Interviewer: What is the starting design, and how does it sit on its target?

The target, a bacterial cysteine dioxygenase type I: MEPMDANTSHEHLSGNAVTWPAELDALRADPRHHRLLFENEIVRVLDTLIQPGDITELHTHCFAAALYVVSWSDFIRYDEKGNVILDSRSLSKTPEPNTALWTSAIDPHRLRNVGTAPLHIISTELKLYHETV

The starting nanobody: QVQLQESGGGLVQAGGSLRLSCAGSGRNSSYMSKAWFRQAPGKEREFVSSISYSGSSTVYRDSVKGRFTIARDNAANAVYLQMNSLKPEDTAVYYCAAEIPEFDYYYWGQGTQVTVSS

Modelled complex:
């Protein structure tokens, strides 16, 4: 998703807040793999690091975020019932290190690193993104 | 592999309504966040609205908030955009897109034309 262009300058995005149980927040539910780097009233910056062979606890990310890819590895994402909802090995392209991406808030999931490199992402979560309107 | 197909576009007078549909295929399509984007001739593609996998989170471009409503039916593998109070400025090709979290909007449909006459 692009930032607003010149033809849409001054226009803001708005949306509904995501309301999952607070105990499922990544920092609370899965502190082994999610570390807080910085927080103020506008943003929360997380360091996510999942070593090869490791799996997260069930958790959510309740804010949309800009991601910086430090290191990428193949993963399997499971929903809260344990169903496989994505196996990254089936995708034809993957993010490159030292690039940035966007993600929406992420429903409750577990993530297993099935590759040989660390999965290491810095995310800047937008805390005010869901407050407008 | 996921495929997306839009339908429901057409010609409509200003003030009118249209409902766009996005049919997904592939089991994993129903686990993906979906969005509508649009592109008018000579302009860059712009975000219109998105909805999370569960439907619990929706986002709208401010210029469509209150006029457009996004919804999904995961049993049908479908996402909808109800567009009310249409304006000539809404004229564009509308694209359905599916997000893979951490991979951005990965899958895209072919688009459906919406034309709003004054």
């Amino acid at each position: 998703m692009e930032p607003m262009d010149a033809n849409t300058s001054h226009e803001h995005l708005s949306g509904n807040a995501v309301t999952w149980p607070a105990e499922l927040d990544a920092l609370r539910a899965d502190p082994r793999h999610h570390r807080l780097l910085f927080e103020n009233e506008i943003v929360r910056v997380l360091d996510t690091l999942i070593q090869p062979g490791d799996i997260t606890e069930l958790h959510t990310h309740c804010f949309a975020a800009a991601l910086y890819v430090v290191s990428w590895s193949d993963f399997i994402r499971y929903d809260e019932k344990g169903n496989v909802i994505l196996d990254s090995r089936s995708l034809s392209k993957t993010p490159e290190p030292n690039t940035a991406l966007w993600t929406s808030a992420i429903d409750p999931h577990r993530l297993r690193n099935v590759g040989t490199a660390p999965l290491h992402i810095i995310s800047t979560e937008l805390k005010l993104y869901h407050e407008t309107v | 592999q996921v495929q997306l197909q839009e339908s429901g576009g057409g010609l409509v007078q200003a003030g009118g309504s249209l409902r766009l549909s996005c049919a997904g295929s592939g089991r994993n399509s129903s686990y993906m966040s979906k969005a509508w984007f649009r592109q008018a001739p000579g302009k860059e593609r712009e975000f219109v609205s998105s909805i999370s996998y569960s439907g619990s989170s929706t986002v709208y471009r401010d210029s469509v908030k209150g006029r457009f409503t996004i919804a999904r039916d995961n049993a049908a593998n479908a996402v909808y955009l109800q567009m009310n109070s249409l304006k000539p400025e809404d004229t564009a090709v509308y694209y359905c897109a599916a997000e893979i979290p951490e991979f951005d909007y990965y899958y895209w449909g072919q688009g459906t034309q919406v034309t709003v006459s004054s």

Designer: The prediction finds no reliable placement for it, so there are no starting contacts to describe. All structures and binding effects here come from computer prediction, not from experiments. Residues are numbered sequentially along each chain, without an antibody numbering scheme.

Interviewer: The first candidate combines N28Y in the CDR1 loop with F103V in CDR3. How does it fare?

Designer: It scores above the start and becomes the current lead. The nanobody now has a defined position, with its Y28 against the target's I85 and its V103 among the target's W72, L91 and P95. Tyrosine offers a broad ring to a nonpolar side chain, and valine may fit where phenylalanine is too bulky. The edits arrive together, so neither can take the credit alone.

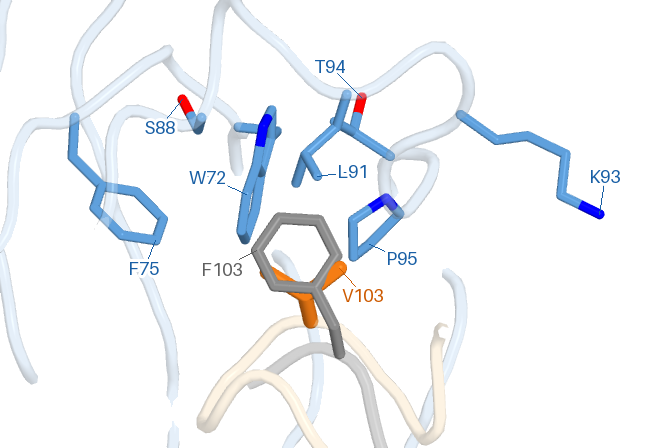
F103V near the target's W72, L91 and P95, with the old side chain gray, the new one orange and target residues blue. Each close-up shows one of several predicted models, with close polar atoms joined by dashes; the text follows the consensus of the predictions, so the two can differ.

Interviewer: What about Y28F and S33I in CDR1, with T58D in CDR2?

Designer: That candidate scores far below the current lead and is dropped. In the lead, Y28 lies against the target's I85, S33 just grazes the target's S104, and T58 has no consistent partner. After the edits, no dependable pose remains. Removing a hydroxyl, adding a greasy branch or introducing a charge could each be responsible.

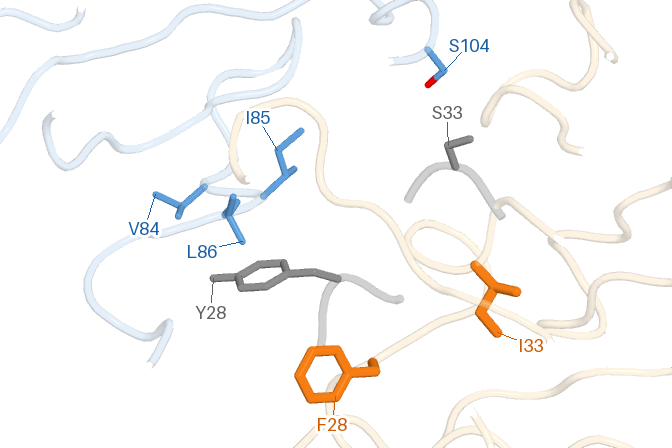
Y28F and S33I, with the variant laid onto the earlier pose beside the target's V84, I85, L86 and S104.

Interviewer: And Y28L with V59K in CDR2?

Designer: The pair is predicted to diminish binding sharply, so neither edit stays. The placement becomes uncertain, taking with it the contact between Y28 and the target's I85. Leucine is nonpolar but lacks the flat ring. V59 has no stable target contact to lose, though a lysine there could still cause trouble.

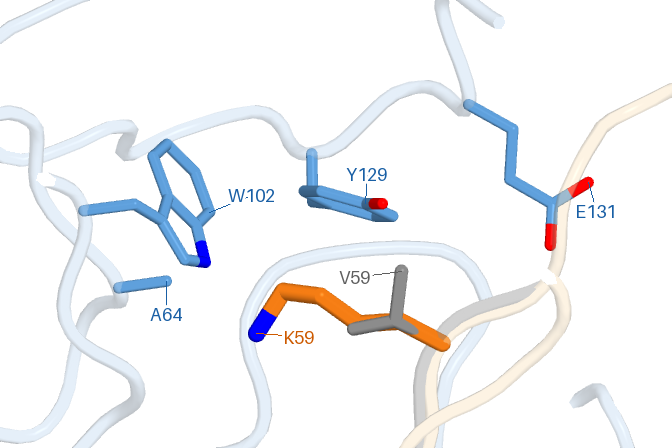
V59K, with the variant laid onto the earlier pose near the target's A64, W102, Y129 and E131.

Interviewer: What does D104G in CDR3 do?

Designer: It is predicted to boost binding, and this candidate takes over as the current lead. The aspartate has no regular partner, and the glycine only brushes the target's L101 and W102. The pose shifts, however, bringing the binder's S56 against the target's W20 and its K65 against the target's S14. Shedding an unpaired charge or freeing the backbone may let the nanobody settle better.

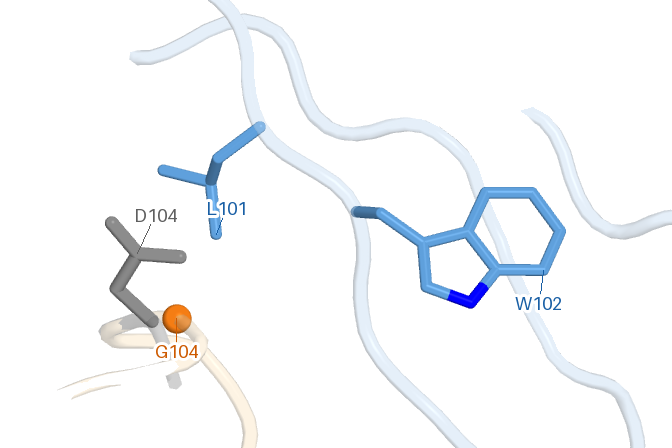
D104G beside the target's L101 and W102.

Interviewer: Suppose Y31M in CDR1, S52K in CDR2 and Y106W in CDR3 go in together?

Designer: The result scores far below the current lead and is discarded. The lead's Y31 rests on the target's I85, its S52 hydrogen-bonds to the target's D107, and its Y106 has no lasting contact. The variant cannot be placed with confidence. Lysine might seem a natural partner for aspartate, but it may be too long to replace serine here. The other edits leave that unproven.

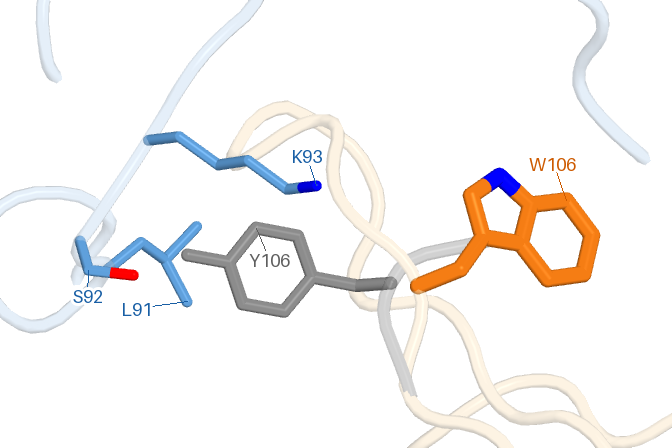
Y106W, with the variant laid onto the earlier pose near the target's L91, S92 and K93.

Interviewer: How about Y31V, T58Q and, in CDR3, E102I?

Designer: Predicted binding is greatly diminished, and the lead stands. The binder's V31 still meets the target's I85, and Q58 keeps a backbone-to-backbone hydrogen bond with the target's N16. Position 102 changes more. Glutamate forms a salt bridge with the target's R77, makes a backbone hydrogen bond to T103 and lies against L67 and I106. Isoleucine has only nonpolar contacts, with the target's L67, W72 and F75.

The pose also moves. The binder's P101 gains contact with the target's R77 and V103 with P95, but Y53 loses its backbone bond to the target's D107, and the S56 and K65 contacts disappear. The lost salt bridge is a plausible cause, though not an isolated one.

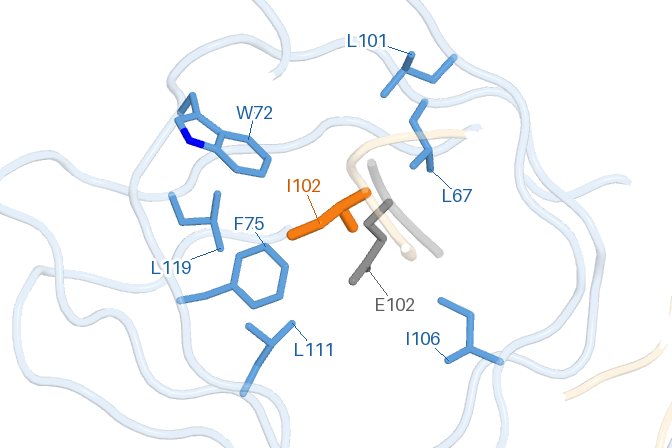
E102I among the target's L67, W72, F75 and I106.

Interviewer: What happens with Y28K alone?

Designer: It scores far below the current lead and is set aside. Y28 covers the target's I85 and L86, whereas with lysine the whole pose becomes doubtful. This single edit shows that the position matters. A flexible, charged chain is probably a poor replacement for a ring on that nonpolar patch.

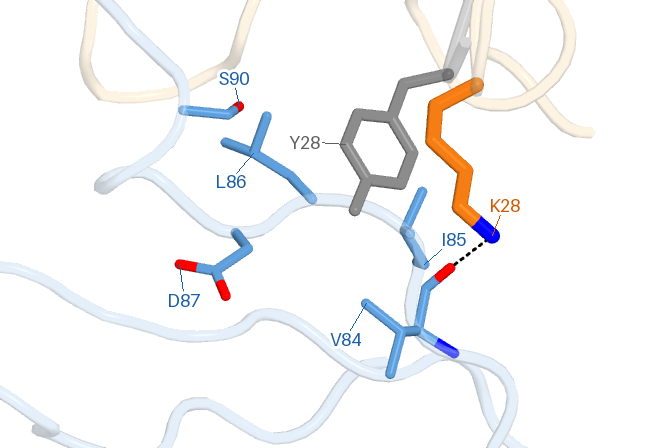
Y28K near the target's V84, I85, L86 and D87.

Interviewer: And Y31A by itself?

Designer: That scores about level with the current lead, which keeps its tyrosine. Alanine still touches the target's I85, and the binder's Y53 now reaches it too. The binder's S56 trades contact with the target's W20 for a hydrogen bond to D107. The ring at 31 appears dispensable, perhaps because Y53 compensates.

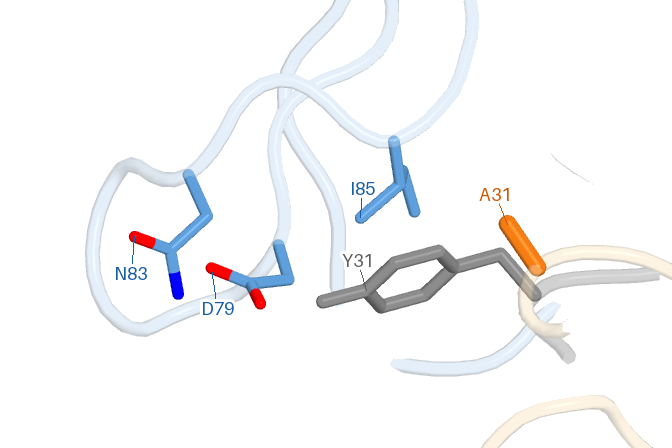
Y31A beside the target's D79, N83 and I85.

Interviewer: What comes of S54T in CDR2?

Designer: The edit is predicted to diminish binding and is not kept. S54 sits against the target's D107 and hydrogen-bonds to it through both backbone and side chain, while threonine holds no consistent target contact. The binder also loses the bond from S52 to D107, along with the S56 and K65 contacts. Threonine retains the hydroxyl, so its extra methyl group probably disturbs a closely fitted loop.

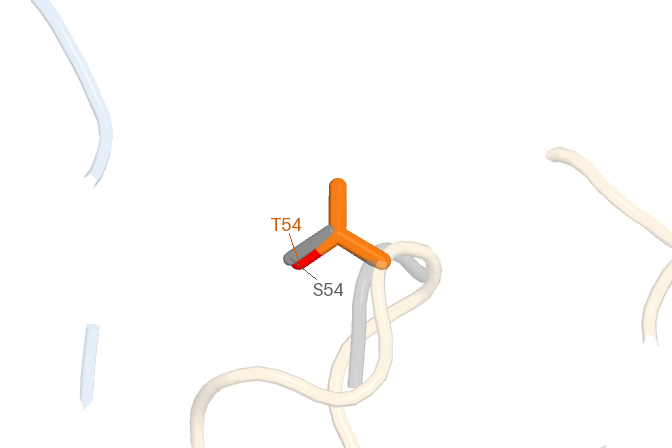
S54T, with the old binder laid onto the new pose and no target residue close enough to be drawn.

Interviewer: How does a candidate with Y31H, S52D and Y106K compare?

Designer: It scores far below the current lead and goes no further. With no trustworthy pose, neither Y31's contact with the target's I85 nor S52's bond to the target's D107 can be counted on. Y106 has no steady partner to begin with. Aspartate at 52 could repel D107, but the lysine variant also scores poorly, so a need for a small, neutral hydrogen-bond donor fits both better. Both come with other edits, which keeps this tentative.

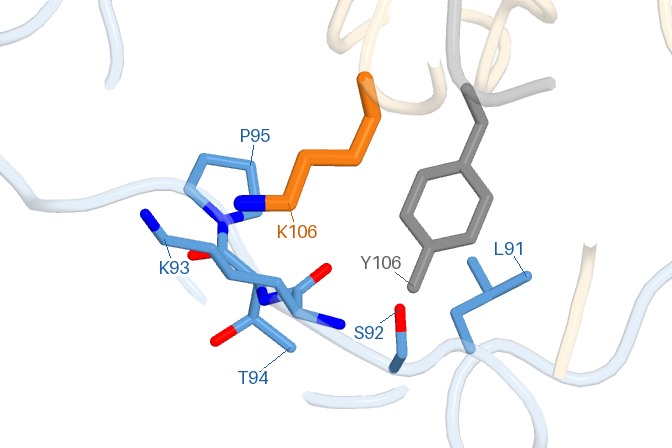
Y106K near the target's L91, S92, K93 and P95.

Interviewer: What about two leucines, S56L in CDR2 and E99L in CDR3?

Designer: Together they are predicted to diminish binding, so the lead is unchanged. L56 keeps serine's contact with the target's W20 and adds V18, and the binder's Y28 gains the target's V84. But E99 lies along the target's T103 and S104, hydrogen-bonding to both the backbone and side chain of S104, while L99 merely rests against S104. The lost bonds may outweigh the added nonpolar contact.

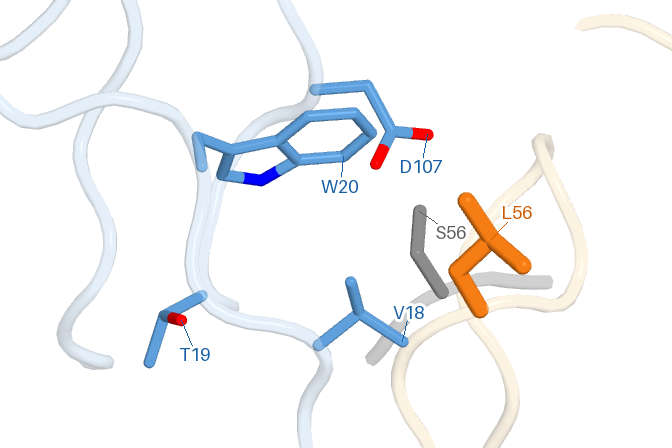
S56L beside the target's V18, T19, W20 and D107.

Interviewer: And E99H on its own?

Designer: This scores below the current lead, and glutamate stays. Histidine only skims the target's W102, T103 and S104, making neither hydrogen bond. Being polar is evidently not enough. Together with the leucine result, this suggests that the site suits a carboxylate able to accept both bonds.

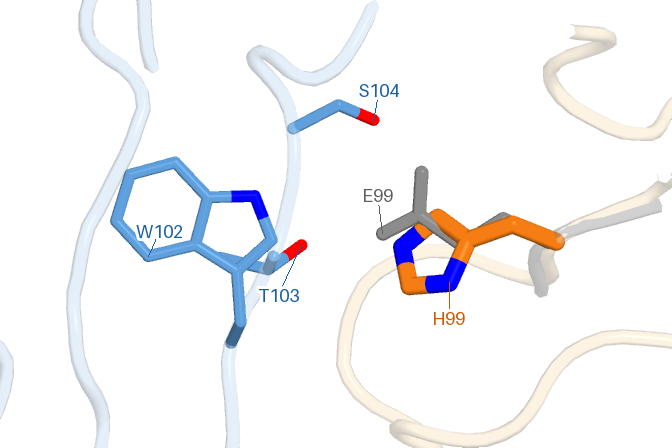
E99H near the target's W102, T103 and S104.

Interviewer: What does S33T do in CDR1?

Designer: It is predicted to boost binding, giving a new current lead. Serine and threonine both hydrogen-bond to the target's S104, so the contacts do not explain the gain. The added methyl may help orient the hydroxyl, which the isoleucine tried earlier lacks altogether.

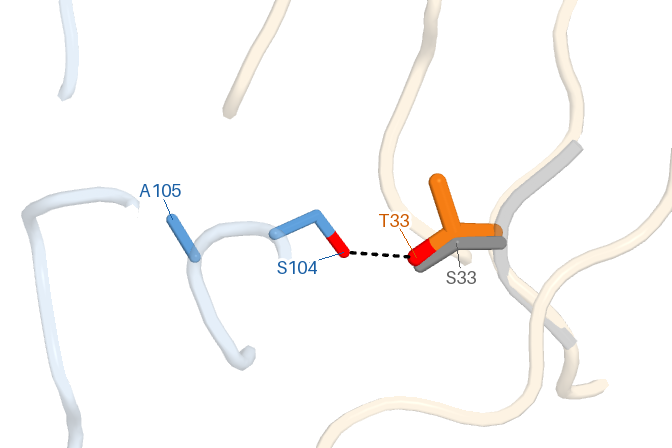
S33T beside the target's S104 and A105.

Interviewer: How does P101D in CDR3 turn out?

Designer: Far below the current lead is where it scores, so proline remains. Aspartate preserves the backbone hydrogen bond to the target's R77 and the contact with I106, but the pose shifts. The binder's T33 loses its bond to the target's S104, and S52 and Y53 lose theirs to the target's D107. The binder's S56 gains the target's V18, and R61 forms a salt bridge with the target's E11, without making up the difference. Proline's rigidity may hold CDR3 in a shape that lets the other loops engage.

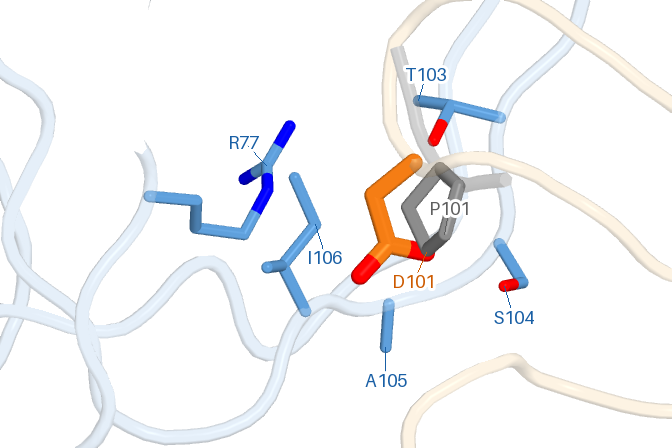
P101D near the target's R77, S104 and I106.

Interviewer: What about S30R in CDR1, with S56R and S57I in CDR2?

Designer: That candidate scores above the current lead, and all three edits are carried forward. Both serines in CDR2 touch the target's W20 beforehand. R56 now lies along the target's T19 and W20, with a backbone hydrogen bond to N16 and another bond to the backbone of T19. I57 moves against the target's A105 and D107. Position 30 has no regular contact either way.

Elsewhere, the binder's Y53 trades its packing against the target's D107 for D79, and R61 forms a salt bridge with the target's E11. Arginine's long chain and polar tip plausibly suit a site offering both a ring and backbone partners, but no edit here is isolated.

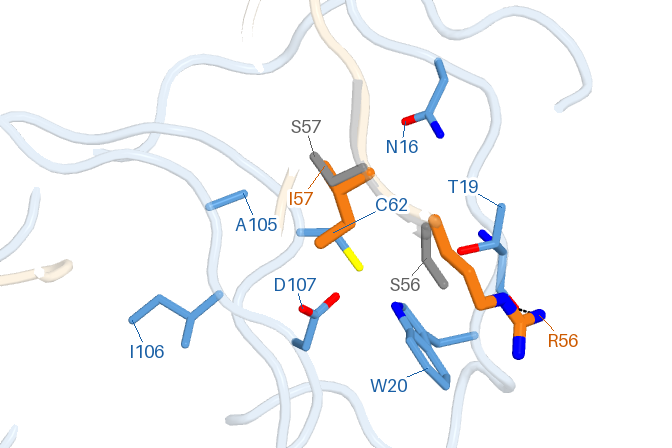
S56R and S57I among the target's N16, T19, W20, A105 and D107.

Interviewer: Which design is best overall?

Designer: That one, which scores far above the start and has a confidently predicted interface. It carries N28Y, S30R, S33T, S56R, S57I, F103V and D104G.

Its sequence: QVQLQESGGGLVQAGGSLRLSCAGSGRYSRYMTKAWFRQAPGKEREFVSSISYSGRITVYRDSVKGRFTIARDNAANAVYLQMNSLKPEDTAVYYCAAEIPEVGYYYWGQGTQVTVSS

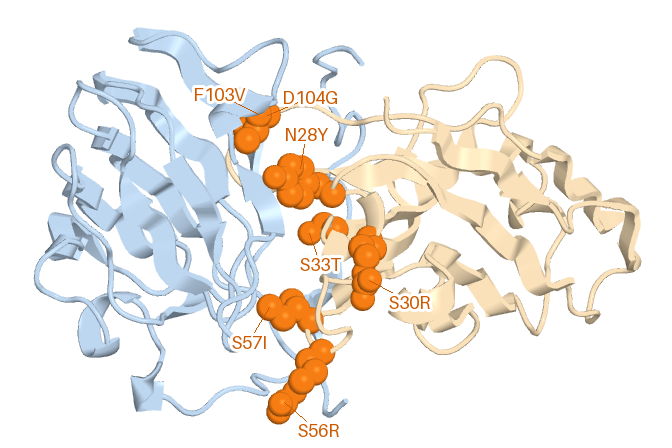
The whole final complex, with the target pale blue, the binder pale orange and side chains that differ from the start as orange spheres.

Interviewer: So what does this target want from a binder?

Designer: The predictions favor nonpolar contacts alongside precisely placed polar groups. The target's I85 and L86 suit tyrosine at binder position 28, while 31 tolerates alanine. Around the target's L91, the binder uses the aliphatic I100 and V103. The target's S104 takes hydrogen bonds from threonine at 33 and glutamate at 99, its R77 pairs with glutamate at 102, and its D107 is held by small serines at 52 and 54 and the backbone of Y53.

Proline at 101 and glycine at 104 are favored, probably for loop shape. Arginine at 56 and isoleucine at 57 fit, though only tested as part of a group. Framework residues, including F47, R61 and D62, extend the interface along the target's N-terminal stretch.

The predictions argue against lysine at 28, extra bulk at 54, aspartate at 101 and replacing the glutamate at 99. Less certainly, they disfavor charge at 52 and a nonpolar residue at 102. New contacts tend not to pay when they cost the hydrogen bonds to the target's S104 and D107.